User: The target is the PpiC domain of the chaperone SurA from Burkholderia thailandensis.

Target sequence: IVQTHVRHILLRVGEGKSESQARQQLIDIRRQIEAGGDFEKFARTYSQDGSASQGGDLGWISPGETVPEFERAMNALQDGQVSNPVRTEYGYHLIQVLG

Starting nanobody, numbered sequentially: QVQLQESGGGLVQPGGSLRLSCAASGFTSSDYDMSWVRQAPGEGREWVSDINWNGAITFYADSVKGRFTIARDNVKNTLYLLMDSLKSDDTAVYYCAREYPGVFISRRPKYHWGQGTQVTVSS

Predicted starting complex, target first:
Amino acid sequence: IVQTHVRHILLRVGEGKSESQARQQLIDIRRQIEAGGDFEKFARTYSQDGSASQGGDLGWISPGETVPEFERAMNALQDGQVSNPVRTEYGYHLIQVLG
Amino acid sequence: QVQLQESGGGLVQPGGSLRLSCAASGFTSSDYDMSWVRQAPGEGREWVSDINWNGAITFYADSVKGRFTIARDNVKNTLYLLMDSLKSDDTAVYYCAREYPGVFISRRPKYHWGQGTQVTVSS
């Protein structure tokens, strides 16, 4: 079984935040990370998932553990790559594969 | 041992207020997001509110927005739910829950549940 070490930033939608606001905020965050910004700091500051306090770290993920949209995006990333915003039923995610 | 113990429930008239507390032990509360969930008689569990690890971000169900306030004190390892303008529809067992990381991306979200405290709103 191949596991993937992954971290993410979630912005939830449907509680006063529009889809376009969440997506645009993640686009801005992704740009800053690619310019040298600290993914863990952005996750601690902005992420609305319980992994936020851990810098967005989800540990090693096995096939089938996550919802399909997240898994497809994660599996399409190369090591170190940060995704474009990915939609799930909870909102938008930035995903980064670490190994 | 991870333990969550709720208190502060009781019988109250419509329009009244209650403050629920959840004493956490066996873990560092500032490592986790926390939530309140309620279960009315004969119904499934209904999410009420959640708060992130440092208290900066809160979410509320539409049914309680403007009436309930979630708060946490990470020094005391305690989660609170301040309930104002209570209605009969708020009658339920209220549970404190610790969210595992990744609950919003997991096919099988994991929570650690408290024992629950009964809130009854009766005219």
């Amino acid at each position: 079984i191949v596991q993937t070490h992954v971290r993410h930033i979630l912005l939830r939608v449907g509680e006063g935040k529009s889809e376009s606001q969440a997506r645009q905020q993640l686009i801005d965050i992704r740009r800053q990370i690619e310019a040298g910004g600290d993914f863990e700091k952005f996750a601690r500051t902005y992420s609305q998932d319980g992994s936020a306090s851990q810098g967005g770290d989800l540990g090693w993920i096995s096939p089938g553990e996550t919802v399909p949209e997240f898994e497809r995006a994660m599996n399409a990333l190369q090591d170190g790559q940060v995704s474009n915003p990915v939609r799930t039923e909870y909102g938008y995610h930035l995903i980064q594969v670490l190994g | 041992q991870v333990q969550l113990q709720e208190s502060g429930g009781g019988l109250v008239q419509p329009g009244g207020s209650l403050r629920l507390s959840c004493a956490a032990s066996g873990f560092t509360s500032s490592d986790y997001d926390m939530s309140w969930v309620r279960q009315a008689p004969g119904e499934g569990r209904e999410w009420v509110s959640d708060i992130n690890w440092n208290g900066a971000i809160t979410f509320y169900a539409d049914s309680v927005k403007g009436r309930f306030t979630i708060a946490r004190d990470n020094v005391k390892n305690t989660l609170y739910l301040l309930m104002d303008s209570l209605k009969s529809d708020d009658t339920a067992v209220y549970y404190c829950a610790r969210e595992y990381p990744g609950v919003f991306i997991s096919r099988r979200p994991k929570y650690h549940w408290g024992q629950g405290t009964q809130v009854t709103v009766s005219s």

Reply: Every structure and binding effect here is computed, not measured.

User: What does Y32F do to the binder in the first trial?

Reply: Tyr32, in CDR1, only grazes the target's Ser53. The variant ranks about level with the start, which remains the parent. Phe32 makes the same faint contact, so the hydroxyl seems to add little.

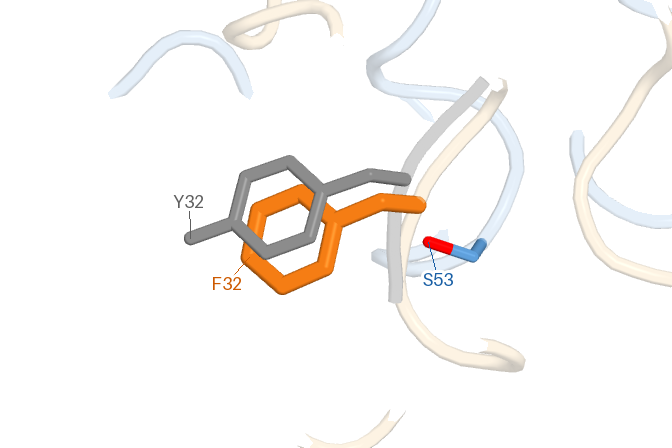
Y32F beside target Ser53, with the old side chain gray, the new one orange and target residues blue. Only one of the repeated predictions is pictured each time, with dashes for its possible hydrogen bonds; a bond that most other predictions lack is treated as absent in the text.

User: What about F104R, in CDR3?

Reply: Phe104 lies against the target's Leu10, Arg12 and Tyr90. With arginine the design ranks higher and becomes the parent. Arg104 meets the same residues, plausibly through its long aliphatic stem. It also puts a positive charge near the target's Arg12, so the contacts alone don't explain the gain.

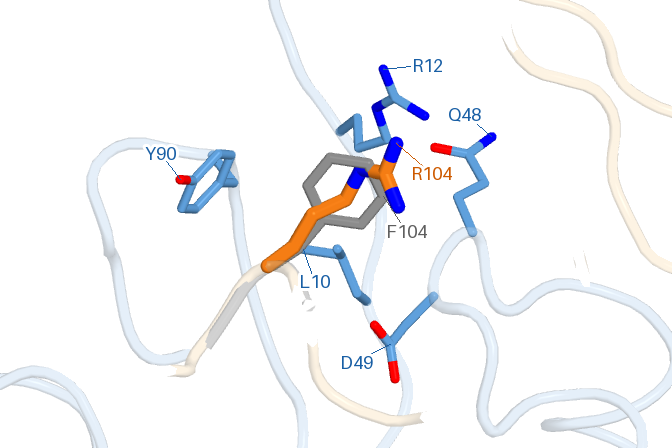
F104R among target Leu10, Arg12, Asp49 and Tyr90.

User: How does S30N+R104F fare?

Reply: Ser30, in CDR1, brushes the target's Ser53, while Arg104 covers the patch just described. The pair ranks lower and is dropped. Asn30 stays peripheral, and Phe104 keeps the packing, with a backbone hydrogen bond to target Asp49. Given the previous trial, losing the arginine is the likely cost.

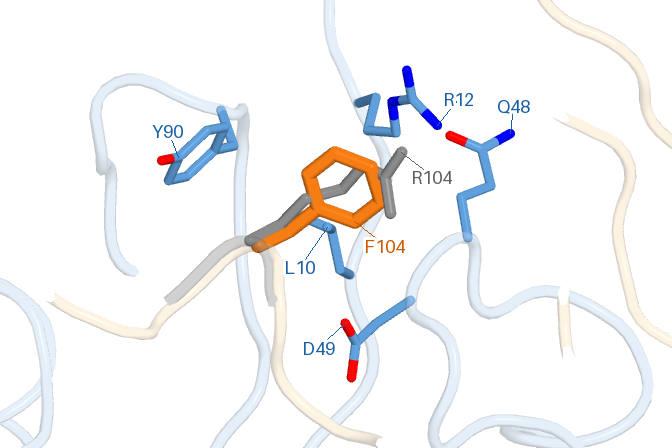
R104F among target Leu10, Arg12, Asp49 and Tyr90.

User: And W53Y+I105V?

Reply: In the parent, Trp53 of CDR2 rests on target Arg44 and Ser53. Ile105 of CDR3 sits among target His8, Leu58, Thr66 and Phe70, pairing backbones with Val67. This variant ranks far higher, and both mutations carry forward.

Tyr53 hydrogen-bonds to the backbone of target Arg44 and lies on Ala52 and Ser53. Val105 keeps the isoleucine's contacts and adds target His93. The backbones of binder Arg104 and Ser106 gain hydrogen bonds to target Asp49 and Tyr90, respectively, while binder Asp33 loses one to target Gly50. Tyrosine's hydroxyl may add an anchor, and the smaller valine may let CDR3 settle better, but this trial cannot separate them.

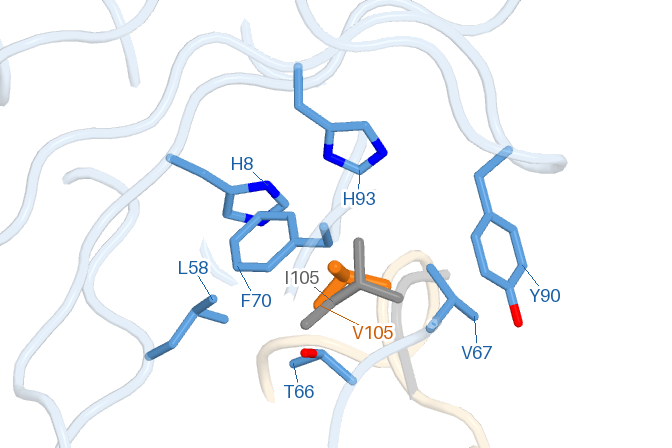
I105V surrounded by target His8, Leu58, Thr66, Phe70 and His93.

User: What happens with D33G+G102L?

Reply: Asp33, in CDR1, touches target Gly50, and Gly102, in CDR3, hydrogen-bonds through its backbone to target Asp49. The result ranks far lower, so the parent stays. No reliable binding pose emerges. Leucine may crowd a turn suited to glycine, though stripping the side chain from position 33 could also matter.

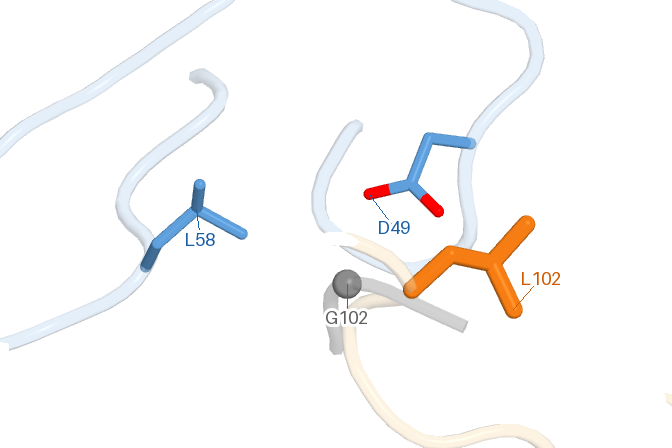
G102L laid onto the parent's pose, near target Asp49 and Leu58.

User: Where does E99D+R107E land?

Reply: Both are in CDR3. Glu99 has no persistent target contact, whereas Arg107 runs along target Gly64 to Pro68, hydrogen-bonding to the backbones of Gly64, Glu65 and Thr66. The pair ranks far lower and is set aside, with no dependable placement on the target. Glutamate's side chain cannot donate hydrogen bonds as arginine's does, and target Glu65 and Glu71 may repel it, although E99D could share the blame.

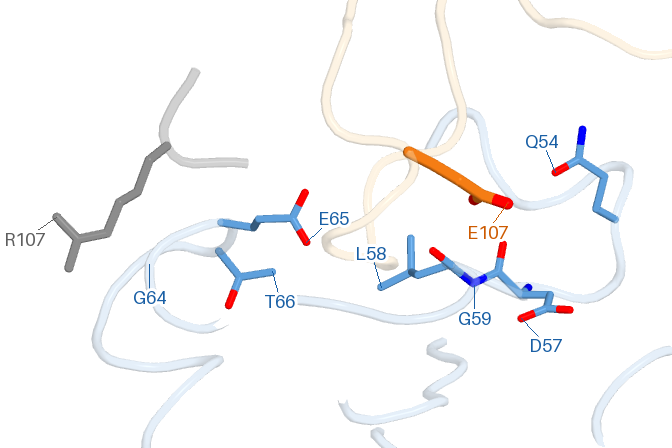
R107E laid onto the parent's pose, near target Gly64, Glu65 and Thr66.

User: What does D33F do alone?

Reply: Asp33 contacts only Gly50 on the target. Phenylalanine here ranks lower, leaving the parent unchanged. The ring spreads over target Gln48, Asp49, Gly50 and Ala52, so the interface looks broader, and the contacts offer no clear reason for the drop.

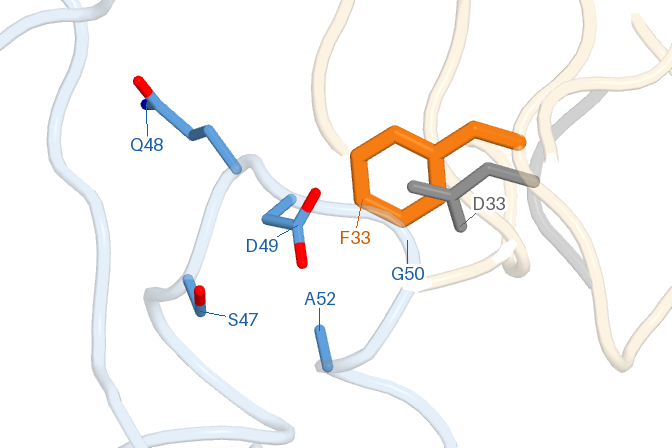
D33F beside target Gln48, Asp49, Gly50 and Ala52.

User: How about S30Q+D33K+F59W+E99H?

Reply: Ser30 skims target Ser53, Asp33 meets target Gly50, and Glu99 has no steady partner. Phe59, in CDR2, leans on target Arg12 and Gln48. Together the mutations rank far lower, and none is kept. The pose is too uncertain to read. Lysine's reversed charge or tryptophan's bulk could be responsible, but neither is isolated.

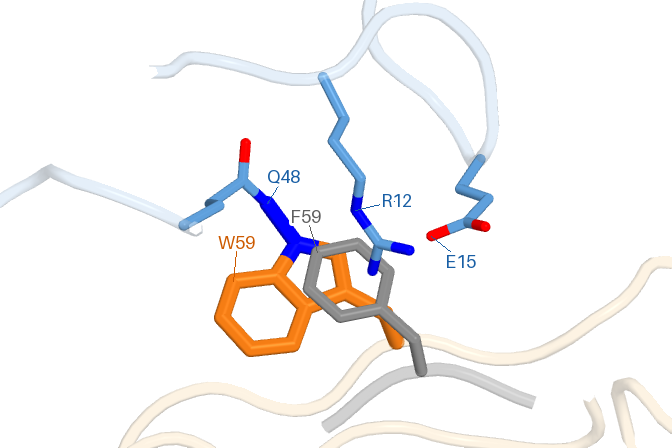
F59W near target Arg12, Glu15 and Gln48.

User: What comes of R104F+V105I?

Reply: Arg104 now touches target Leu10, Arg12, Asp49 and Tyr90, and Val105 occupies the pocket around target Leu58 and Phe70. The variant ranks far lower, and the parent stands.

Phe104 keeps its backbone bond to target Asp49 but stops packing against it, and Ile105 lacks the contact with target His8. Binder Ser106 also loses its bond to target Tyr90, and binder Arg107 its contact with target Val67. Exchanging phenylalanine and arginine alone had a smaller effect earlier, hinting that isoleucine's extra carbon fits less well.

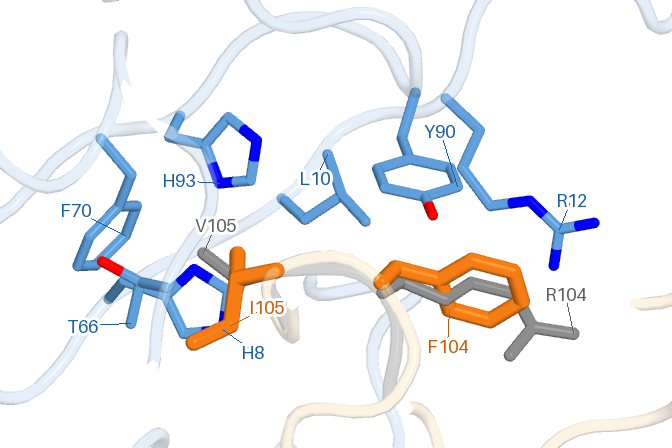
R104F+V105I with target His8, Leu10, Arg12, Phe70 and Tyr90.

User: And S30Q by itself?

Reply: Ser30 sits at the rim, just reaching target Ser53. The ranking is essentially unchanged, and the parent keeps serine. Gln30 engages no further, which suggests it was not the main problem when combined with D33K+F59W+E99H.

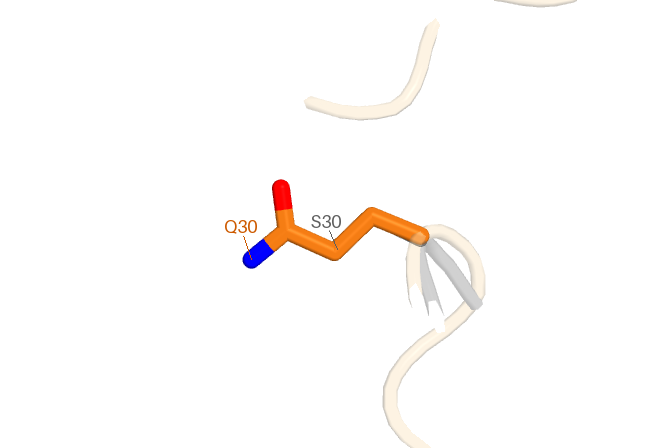
S30Q, with no target residue close enough to draw.

User: What is the effect of Y53D?

Reply: Tyr53 bonds to the backbone of target Arg44 and covers Ala52 and Ser53. Aspartate ranks far lower and is not retained. It hydrogen-bonds to target Ser53 but gives up the tyrosine's contacts. Binder Asp31, Asp33 and Val103 also lose contacts with target Ser53, Gly50 and Asp49, respectively. The ring probably provides reach and packing that help seat the neighboring loops.

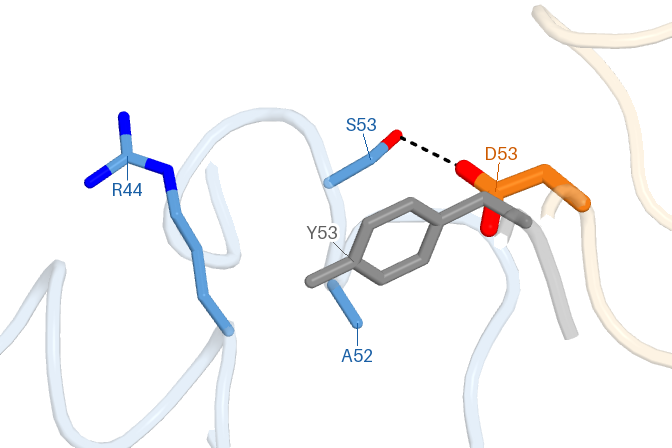
Y53D beside target Arg44, Ala52 and Ser53.

User: How does Y53W+P101G+R104H+R107P compare?

Reply: Tyr53 bonds to target Arg44, and CDR3's Pro101 rests on target Ser51. Arg104 covers the target's Leu10 patch, and Arg107 follows its Gly64 to Pro68 stretch. This combination ranks far lower and is discarded.

Trp53 packs without the hydrogen bond, Gly101 hardly reaches the target, and His104 keeps the packing while hydrogen-bonding to target Arg12. Pro107 touches only target Thr66 and Val67, and binder Val105 loses target His8. Lost hydrogen bonds and a looser CDR3 may both contribute.

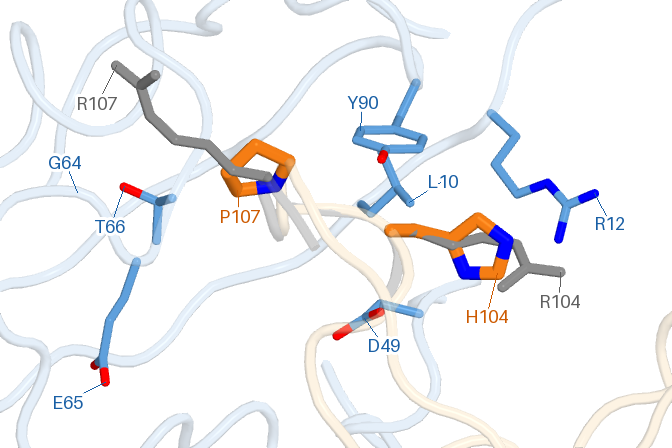
R104H+R107P with target Leu10, Arg12, Asp49, Glu65 and Thr66.

User: What about R107N alone?

Reply: Arg107 both packs along and hydrogen-bonds to the target segment around Glu65. With asparagine, the design ranks far lower, so arginine stays. No trustworthy pose is predicted. This single mutation suggests that contact with that segment matters and that a short polar side chain cannot sustain it.

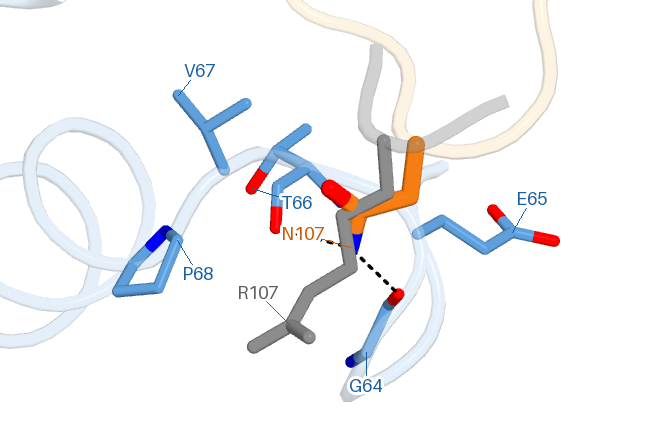
R107N alongside target Gly64 to Pro68.

User: And D33F+Y100D+V103A+R107P?

Reply: Asp33 touches target Gly50, which CDR3's Tyr100 only grazes. Val103's backbone bonds to target Asp49, and Arg107 holds its usual segment. The variant ranks about even with the parent, which is retained.

Phe33 covers target Gln48 to Gly50 and Ala52, Asp100 has no stable contact, and Ala103 makes only faint ones. Pro107 lies on target Glu65, Thr66 and Val67 without hydrogen bonds, and binder Glu99 nears the like-charged target Asp49. Packing by Phe33 and Pro107 might offset the lost bonds, but the contacts don't fully explain the tie.

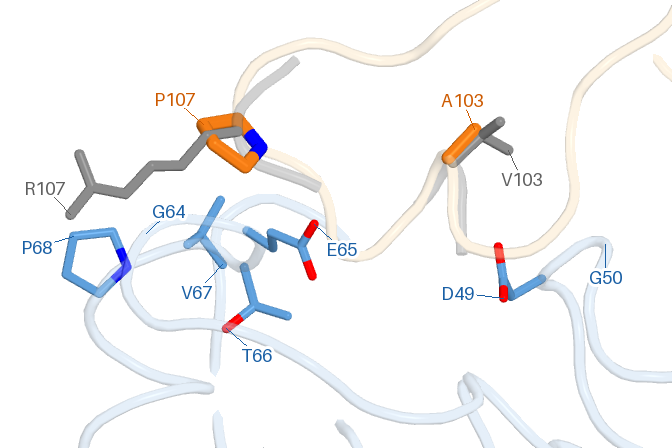
V103A+R107P with target Asp49, Gly50 and Gly64 to Pro68.

User: What does S29F+D33F+I57F+V103S give?

Reply: Ser29, in CDR1, has no lasting target contact. Asp33 meets target Gly50, CDR2's Ile57 meets target Gln48, and Val103 bonds to target Asp49. This set ranks higher and becomes the parent.

Phe29 stays unengaged, Phe33 spreads as before, and Phe57 lies against target Tyr46. Ser103 makes backbone hydrogen bonds to target Asp49 and Tyr90. Binder Arg104 stops packing against target Arg12, and binder Glu99 approaches target Asp49. Since D33F alone ranked lower, the gain presumably depends on its companions, perhaps through the aromatic contact or the added bond.

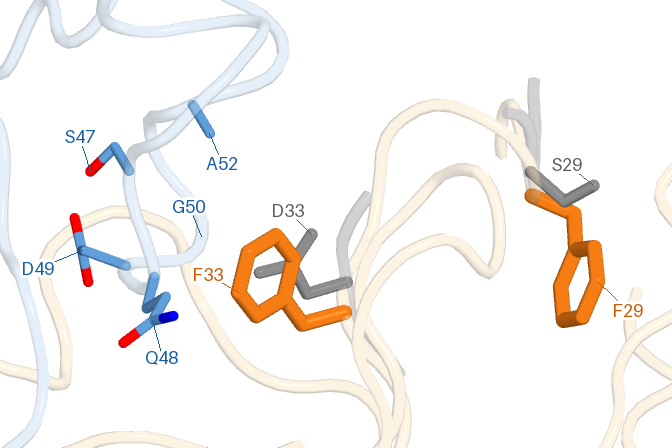
S29F+D33F with target Gln48, Asp49, Gly50 and Ala52.

User: How does Y53Q+R107Q do?

Reply: Tyr53 still bonds to target Arg44, and in this parent Arg107 adds a salt bridge with target Glu71 to its usual contacts. The double mutation ranks far lower and is rejected. Gln53 hydrogen-bonds to target Gly50 and Ser53 without the ring's packing, while Gln107 keeps only the backbone pairing with target Glu65. Binder Tyr60 gains a bond to target Glu15, but binder Asp31 loses one to target Ser53. Both mutations probably hurt, judging from the single changes at these positions.

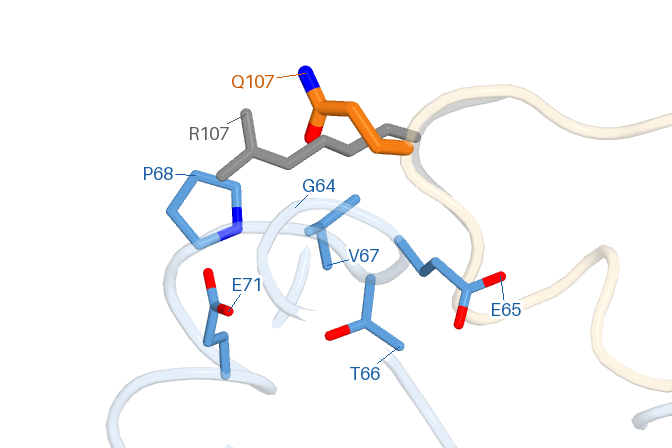
R107Q alongside target Gly64 to Pro68 and Glu71.

User: Which design is best overall?

Reply: The one carrying S29F+D33F+W53Y+I57F+V103S+F104R+I105V ranks far higher than the start and has a confidently predicted interface.

Its sequence: QVQLQESGGGLVQPGGSLRLSCAASGFTFSDYFMSWVRQAPGEGREWVSDINYNGAFTFYADSVKGRFTIARDNVKNTLYLLMDSLKSDDTAVYYCAREYPGSRVSRRPKYHWGQGTQVTVSS

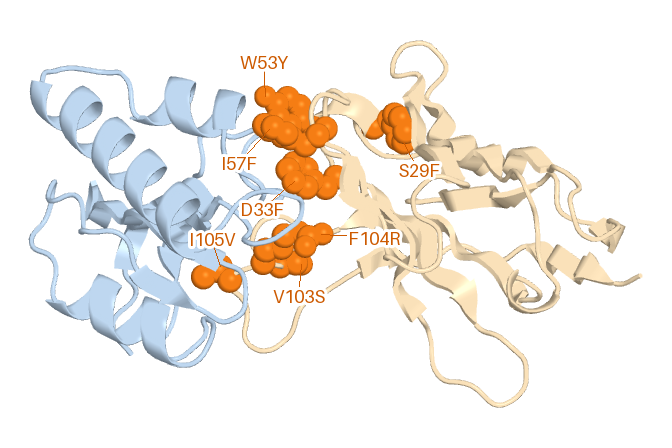
The final complex, with the target pale blue, the binder pale orange and side chains that differ from the start as orange spheres.

User: What does this target want from a binder?

Reply: The predictions favor a CDR3 that combines backbone hydrogen bonds to target Asp49, Glu65, Val67 and Tyr90 with well-fitted side chains. They prefer arginine to phenylalanine at binder position 104, apparently a compact hydrophobic valine at 105, and a long, positive hydrogen-bond donor, arginine, at 107.

In CDR2 they favor Tyr53, which offers both a ring and a hydroxyl, while binder Asp50 and Phe59 engage target Arg12. Binder Phe29, Phe33, Phe57 and Ser103 are supported only as a group, and positions 30 and 32 tolerate the mild changes tried alone.

They disfavor nonaromatic polar residues at 53 and asparagine at 107, probably along with glutamine and glutamate there. Proline at 107 is tolerated in only one combination, and bulk at 102 is suspect, though never tested alone.